Interviewer: How does a nanobody grip a surface where charged side chains, oily patches and bare loop backbone lie side by side? That is the problem posed by this bacterial CopZ zinc binding domain-containing protein.

The target sequence is: MSQFKTCPACGKIWLLRENFLKDAELSLVGYNVNFKQLELGLFLFNHTCGTTLAIPAGQFFDMYRGTIPAERMTDTPYCERHCKFQEDLSRCPVPCECAFVREIIQIIRNYPRGQRDLAPQG

The starting nanobody is: QVQLVESGGGLVQAGGSLRLSCAASGSSFERYSLGWYRQAPGKQRELVAAIFSSGFALYADSVKGRFTLSRDNAKNTVYLQMNSLKPEDTAVYYCNVRYGESYWGQGTQVTVSS

Structure prediction before any mutation:
């Protein structure tokens, strides 16, 4: 059974995507767009061990529940250029083929995480 | 010089099935995503189903469980099996191949009557 992700620096293993998404040790910090193959773009996560993990965005595409326009608005006057900046995690407000990936970013950012300051209980 | 030929559209009663085919010619599309979009009157053309070069398939939520996309790389052909059709599925269906830029077929009408 293959793991979802293993940290190459500290060796921590996330068996399931849900385990990864729930883990408070991880924060989504970037999205590196692949304009030719959107599924091969990279979501960048900082881990508390000090490394940054890259995961292909396509690993999360099934989380989206909405429409995906056929048009690509990149480099048109209507494009707000969010996809040009790796650290830009904003929604894209135009009806662009790429916009759904930015909705997935919001799903990941708002995903319920483990407790930050959980004190041990008896 | 990419040419896409769609077939298999038509009129069908709700609950029925259709199978759309799209044959791509001109070059090998191993690195391309292949799929189907649809456009209802007055709406944007939107994704129905795609198979990415990685093999990952993505379906619109409204068609999951009812539509199945498959790919025959030897024939450069993509198929969309549409089951349990609903009137809301009525649209022009377009075959698409994509690697940054998109190539489109001329579309095939699917009409689902109640």
């Amino acid at each position: 059974m293959s793991q979802f992700k293993t940290c190459p620096a500290c060796g921590k293993i996330w068996l399931l995507r849900e385990n990864f998404l729930k883990d408070a040790e991880l924060s989504l910090v970037g999205y590196n767009v692949n304009f030719k193959q959107l599924e091969l773009g990279l979501f960048l996560f900082n881990h508390t061990c000090g490394t940054t993990l890259a995961i292909p965005a396509g690993q999360f595409f099934d989380m989206y529940r909405g429409t995906i326009p056929a048009e690509r608005m990149t480099d048109t006057p209507y494009c707000e250029r969010h996809c040009k900046f790796q650290e830009d995690l904003s929604r894209c407000p135009v009806p662009c083929e790429c916009a759904f990936v930015r909705e997935i970013i919001q799903i990941i950012r708002n995903y319920p995480r483990g407790q930050r300051d959980l004190a041990p209980q008896g | 010089q990419v040419q896409l030929v769609e077939s298999g559209g038509g009129l069908v009663q709700a609950g029925g099935s259709l199978r759309l085919s799209c044959a791509a010619s001109g070059s090998s599309f191993e690195r391309y995503s292949l799929g189907w979009y649809r456009q209802a009157p007055g709406k944007q053309r939107e994704l129905v189903a795609a198979i990415f070069s990685s093999g990952f398939a993505l379906y619109a939520d409204s068609v999951k469980g009812r539509f199945t996309l498959s790919r025959d790389n030897a024939k450069n052909t993509v198929y969309l099996q549409m089951n349990s059709l609903k009137p809301e599925d009525t649209a022009v269906y377009y075959c698409n191949v994509r690697y940054g830029e998109s190539y489109w077929g001329q579309g095939t009408q699917v009409t689902v009557s109640s």

Designer: Burying a polar group costs it its water, so it needs a partner in return. Every structure and every shift in binding here is computed, not measured. Numbering runs sequentially along each chain, with no antibody scheme. Each change is in the nanobody and is judged against the baseline, the best design so far.

Interviewer: Tyr99 in CDR3 rests against the target's Lys36 and Gln37. I'm tempted to drop tyrosine 99 to serine. Would I miss a better binder?

Designer: No, drop it; predicted binding declines. No reliable pose emerges, perhaps because serine cannot cover the surface that the ring does.

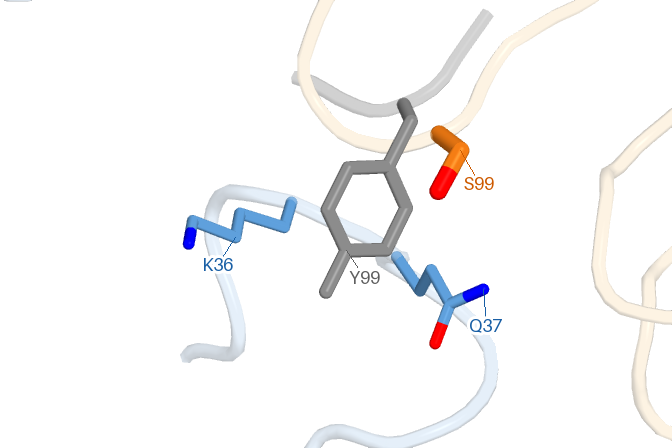
Tyrosine 99 to serine near Lys36 and Gln37, with the old side chain gray, the new one orange and target residues blue. Throughout, dashed lines are the polar contacts of just the one model drawn; only those that persist from model to model count as bonds in the text.

Interviewer: Ser54 in CDR2 grazes the target's Glu39. What's serine 54 to threonine likely to do to binding?

Designer: Likely enhance it, so this becomes the baseline. Threonine also just grazes Glu39, but the nanobody's Phe56 now meets the target's Asp62. The branched side chain may help shape the loop.

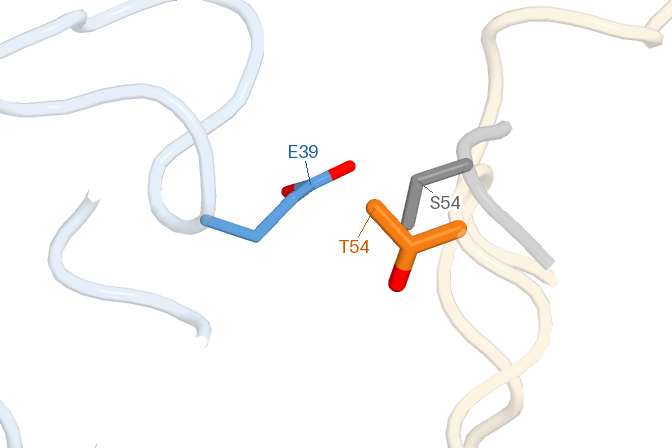
Serine 54 to threonine beside the target's Glu39.

Interviewer: Next door, Ser53 hydrogen-bonds to the target's Gln37 and Glu39. Would you keep serine 53 to methionine or drop it?

Designer: Drop it; predicted binding suffers badly. The placement becomes uncertain, plausibly because methionine adds bulk and has no hydroxyl for those bonds.

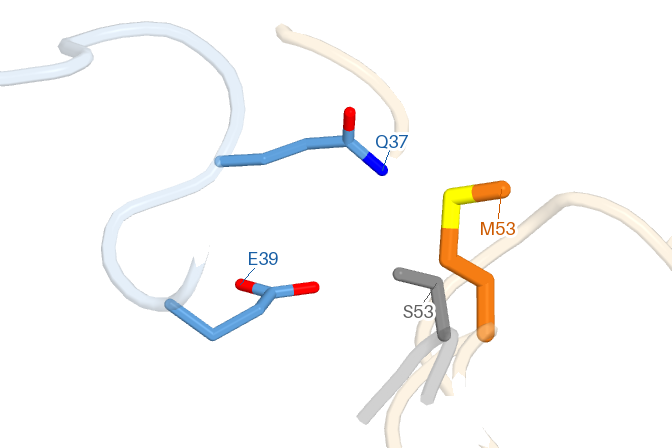
Serine 53 to methionine near the target's Gln37 and Glu39.

Interviewer: Tyr99 lies on the target's Lys36 and Gln37, and Gly100 pairs backbones with Lys36. Would skipping tyrosine 99 to glutamate plus glycine 100 to arginine cost me a better binder?

Designer: No, predicted binding falls sharply, with no dependable pose. Losing either the ring or glycine's flexibility could be responsible.

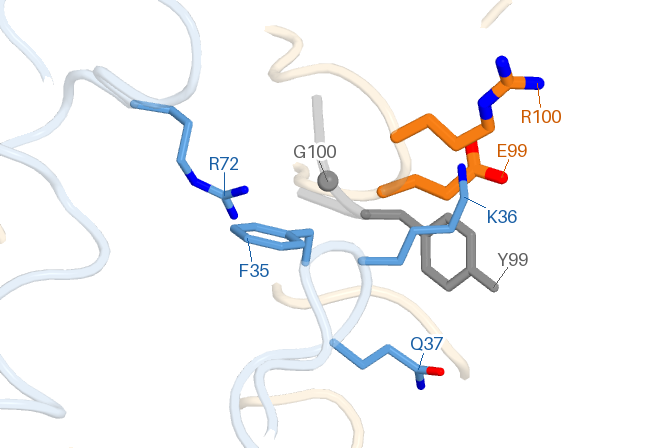
Tyrosine 99 to glutamate and glycine 100 to arginine, overlaid on the earlier pose near the target's Phe35, Lys36, Gln37 and Arg72.

Interviewer: Arg98 in CDR3 forms a salt bridge with the target's Glu97. What should arginine 98 to asparagine do?

Designer: Likely weaken binding greatly. No convincing arrangement is found, and I suspect asparagine lacks the reach and charge to hold Glu97.

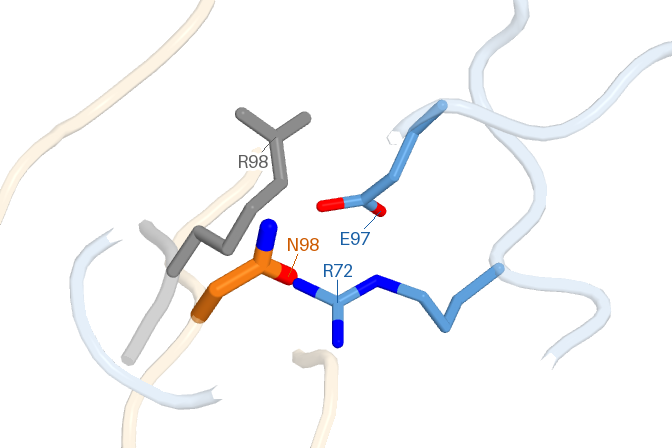
Arginine 98 to asparagine, overlaid on the earlier pose near the target's Arg72 and Glu97.

Interviewer: Ser33 in CDR1 has no stable contact, while Phe56 in CDR2 lies on the target's Phe61 and Asp62. Keep or drop serine 33 to arginine with phenylalanine 56 to isoleucine?

Designer: Keep it; predicted binding improves greatly, and both changes enter the baseline. Arg33 forms a salt bridge with the target's Glu97, and Ile56 settles against its Gly58. The nanobody's Tyr37 gains a hydrogen bond to the target's Pro69 backbone, and Arg98 leans on its Arg72. Charge pairing and a closer fit could both help, but neither change is isolated.

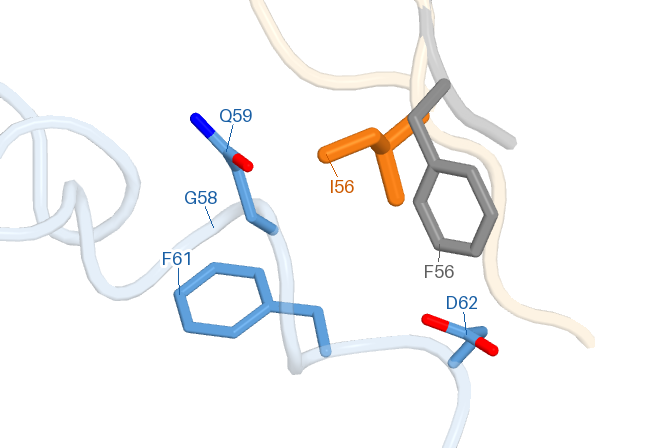
Phenylalanine 56 to isoleucine near the target's Gly58, Gln59, Phe61 and Asp62.

Interviewer: Thr54 brushes the target's Glu39 and Leu40, and Ser102 in CDR3 touches nothing consistently. Would I lose out by dropping threonine 54 to serine with serine 102 to threonine?

Designer: No, predicted binding is far weaker. Neither new residue holds a contact, Ile56 leaves the target's Gly58, and Tyr37 loses its Pro69 bond. That fits the earlier preference for threonine at 54, though either change could contribute.

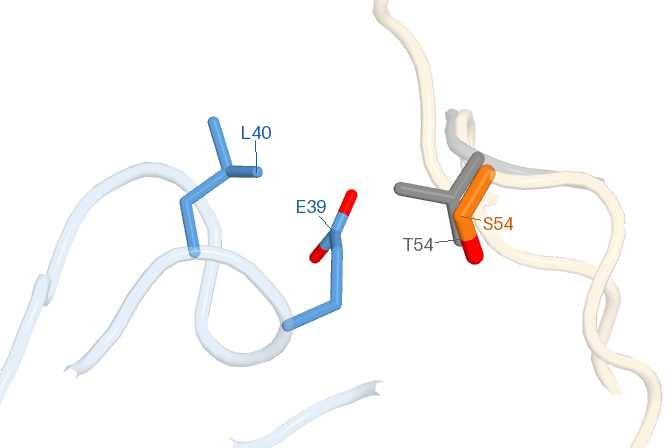
Threonine 54 to serine near the target's Glu39 and Leu40.

Interviewer: Ser53 still bonds to the target's Gln37 and Glu39. What is serine 53 to methionine likely to do on this baseline?

Designer: Likely diminish binding. Methionine only skims Gln37, Glu39 and Leu40, and Tyr37's bond to Pro69 goes. Such light contact seems a poor trade for hydrogen bonds.

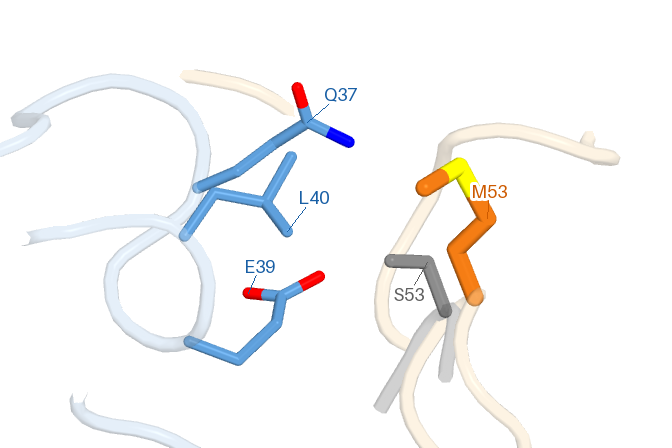
Serine 53 to methionine near the target's Gln37, Glu39 and Leu40.

Interviewer: With those same serine bonds at stake, would you keep serine 53 to aspartate?

Designer: Drop it; predicted binding suffers heavily, and the pose is unresolved. Aspartate probably repels the target's Glu39, where serine can donate a hydrogen bond.

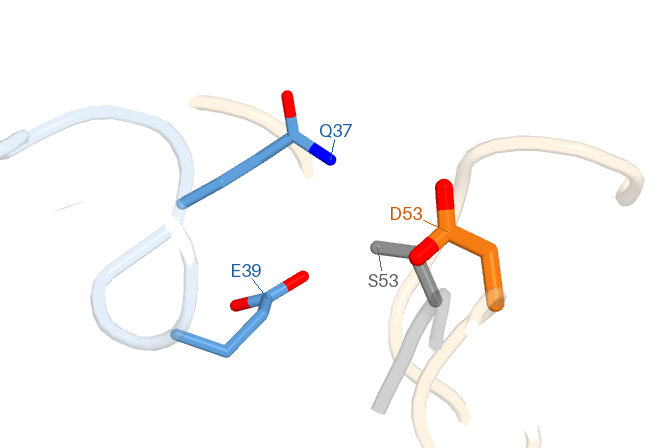
Serine 53 to aspartate near the target's Gln37 and Glu39.

Interviewer: Arg98 pairs with the target's Glu97 and presses against its Arg72, despite the like charge. I'm tempted to drop arginine 98 to lysine. Would I miss anything?

Designer: No, predicted binding declines steeply. Lysine keeps the salt bridge and stays near Arg72, but no longer packs against it. The nanobody's Leu58 gains contact with the target's Ile68, while Tyr37 loses its Pro69 bond. Charge alone seems insufficient; arginine's flat guanidinium group may matter too.

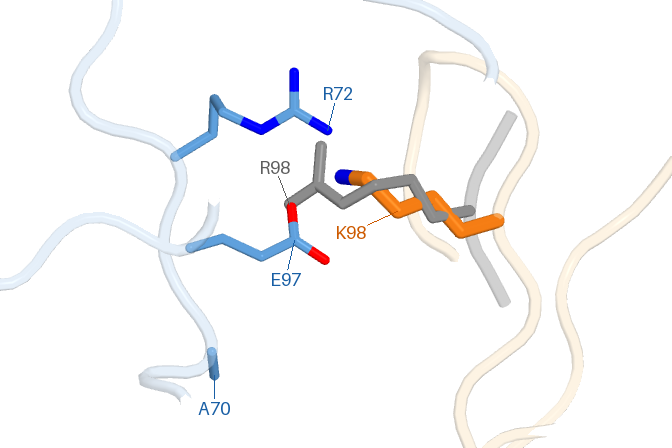
Arginine 98 to lysine near the target's Ala70, Arg72 and Glu97.

Interviewer: What about serine 53 to methionine with serine 102 to threonine? The first serine bonds to the target's Gln37 and Glu39, and the second has no regular partner.

Designer: That likely weakens binding greatly, and no pose is trustworthy. Methionine alone is already unfavorable; threonine may add a cost that contacts don't explain.

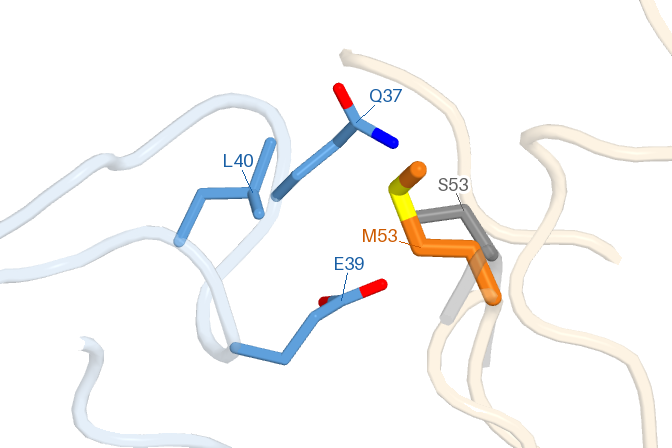
Serine 53 to methionine shown with the target's Gln37, Glu39 and Leu40.

Interviewer: Tyr99 still covers the target's Lys36 and Gln37. On this baseline, keep or drop tyrosine 99 to serine?

Designer: Drop it; predicted binding suffers greatly. Serine makes no lasting contact. The nanobody's Arg45 gains a backbone bond to the target's Ala70, but Arg31, Tyr37 and Ser53 lose hydrogen bonds to its Gln37, Pro69 and Glu39, respectively. The ring may steady the wider interface.

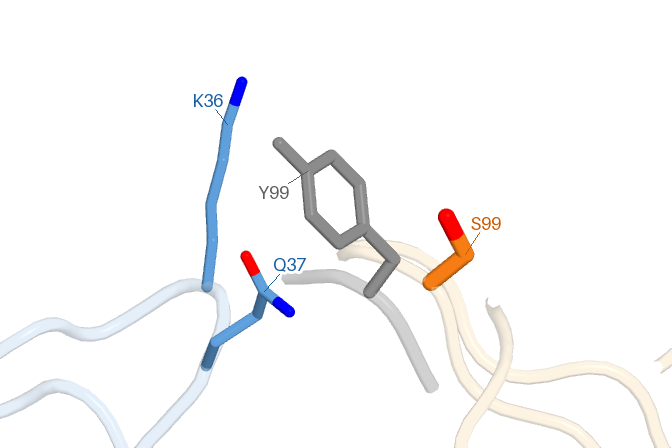
Tyrosine 99 to serine beside the target's Lys36 and Gln37.

Interviewer: Phe52 in CDR2 sits against the target's Glu39 and Phe61. Would dropping phenylalanine 52 to tryptophan mean missing a better binder?

Designer: No, it is predicted to bind about the same, so the baseline stands. Tryptophan keeps those contacts and reaches the target's Ile68 and Phe100, while Tyr37 bonds to the Ile68 backbone. There seems to be room, but the extra contact brings no clear gain.

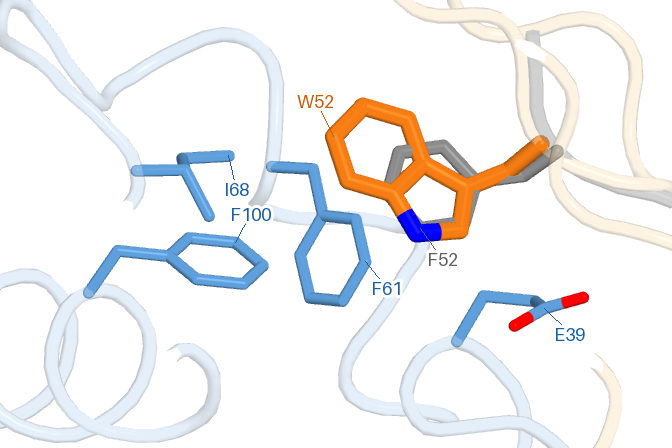
Phenylalanine 52 to tryptophan among the target's Glu39, Phe61, Ile68 and Phe100.

Interviewer: Thr54 lightly touches the target's Glu39 and Leu40. What's threonine 54 to isoleucine likely to do?

Designer: Likely nothing, so threonine stays. Isoleucine nestles against the target's Glu39 and Gly58, but Ile56 loses Gly58 and Tyr37 loses its Pro69 bond. Branching, which both residues share, may matter more than the hydroxyl.

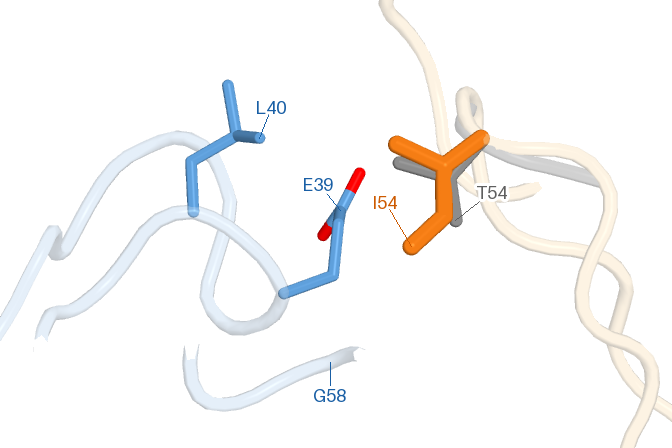
Threonine 54 to isoleucine near the target's Glu39, Leu40 and Gly58.

Interviewer: Would you keep serine 53 to methionine with threonine 54 to serine? That alters both the bonding to the target's Gln37 and Glu39 and the light touch on Glu39 and Leu40.

Designer: Drop it; predicted binding is much poorer. Met53 merely brushes those residues, and Ser54 grazes Glu39. Arg45 gains the Ala70 backbone bond, and Tyr37 loses Pro69. The fall exceeds that for methionine alone, suggesting again that threonine helps at 54.

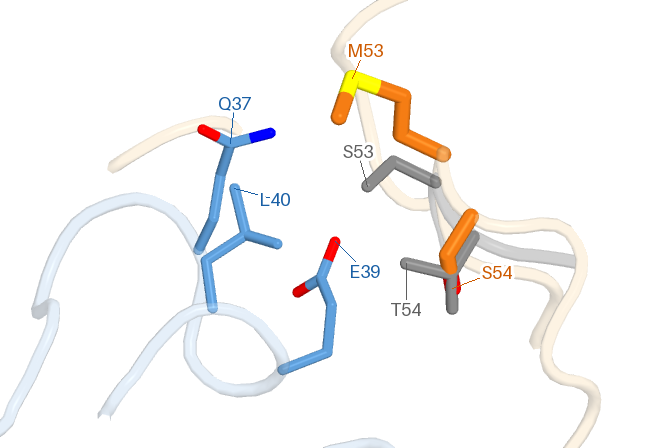
Serine 53 to methionine and threonine 54 to serine near the target's Gln37, Glu39 and Leu40.

Interviewer: Ile56 rests on the target's Gly58. I'm tempted to drop isoleucine 56 to lysine. Would I miss a better binder?

Designer: No, predicted binding declines. Lysine only glances off the target's Gln59, and Tyr37's Pro69 bond disappears. A flexible, charged side chain probably fits this spot less snugly.

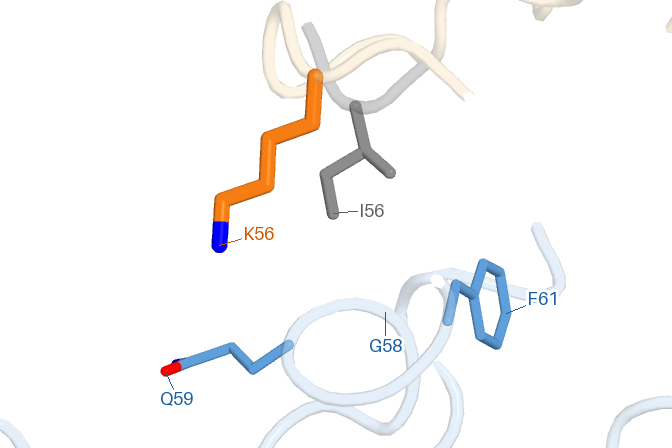
Isoleucine 56 to lysine near the target's Gly58, Gln59 and Phe61.

Interviewer: Leu58 in CDR2 contacts the target's Phe61. What's leucine 58 to phenylalanine likely to do?

Designer: Likely enhance binding, making a new baseline. The pose shifts, and the ring lies against the target's Tyr64, Ile68 and Phe100, probably covering that oily patch better. Arg31 now packs against the target's Gln37, Arg33 against Glu97, and Tyr37's backbone partner switches from Pro69 to Ala70. Phe52 leaves Glu39, and Ser53 gives up its Gln37 bond.

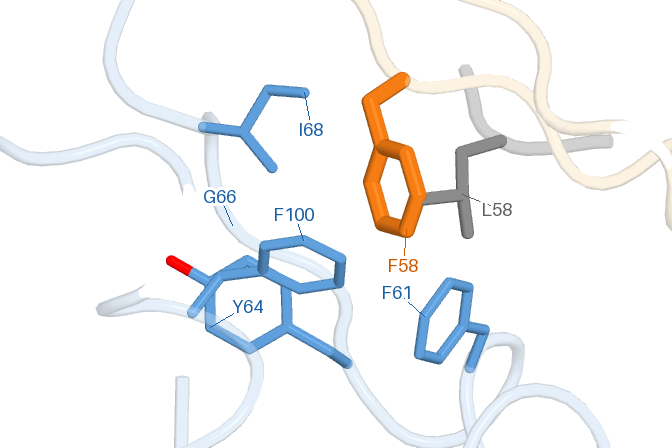
Leucine 58 to phenylalanine among the target's Phe61, Tyr64, Gly66, Ile68 and Phe100.

Interviewer: Which design comes out best overall?

Designer: That one, carrying Arg33, Thr54, Ile56 and Phe58. It is predicted to bind far better than the start, with a confidently modelled interface.

Its sequence is: QVQLVESGGGLVQAGGSLRLSCAASGSSFERYRLGWYRQAPGKQRELVAAIFSTGIAFYADSVKGRFTLSRDNAKNTVYLQMNSLKPEDTAVYYCNVRYGESYWGQGTQVTVSS

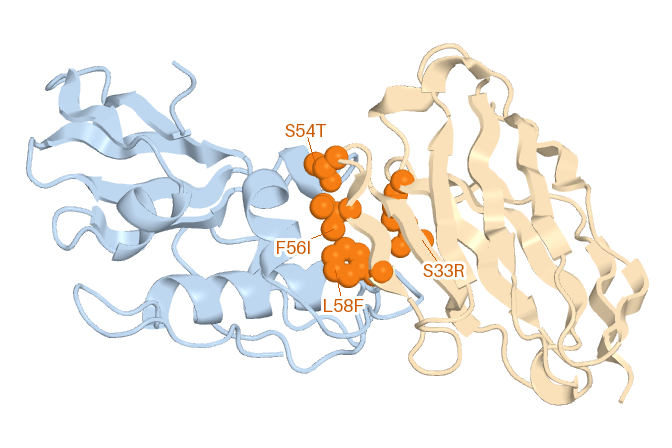
The final complex, with the target pale blue, the nanobody pale orange and side chains that differ from the start as orange spheres.

Interviewer: So what does this target want from a binder?

Designer: The predictions favor aromatic rings at nanobody positions 52 and 58, over the target's hydrophobic patch around Ile68 and Phe100. They favor arginine at 98 facing the target's Glu97, joined by Arg33, though that arrives only alongside Ile56. Along the target's Lys36 to Glu39 stretch, they favor Tyr99 for packing, Ser53 for hydrogen bonding and a branched residue at 54. The nanobody's Gly100 and Tyr37 add bonds to the target's backbone. They argue against bulk or negative charge at 53, shrinking the ring at 99, lysine at 56, and replacing Arg98, even with another positive charge.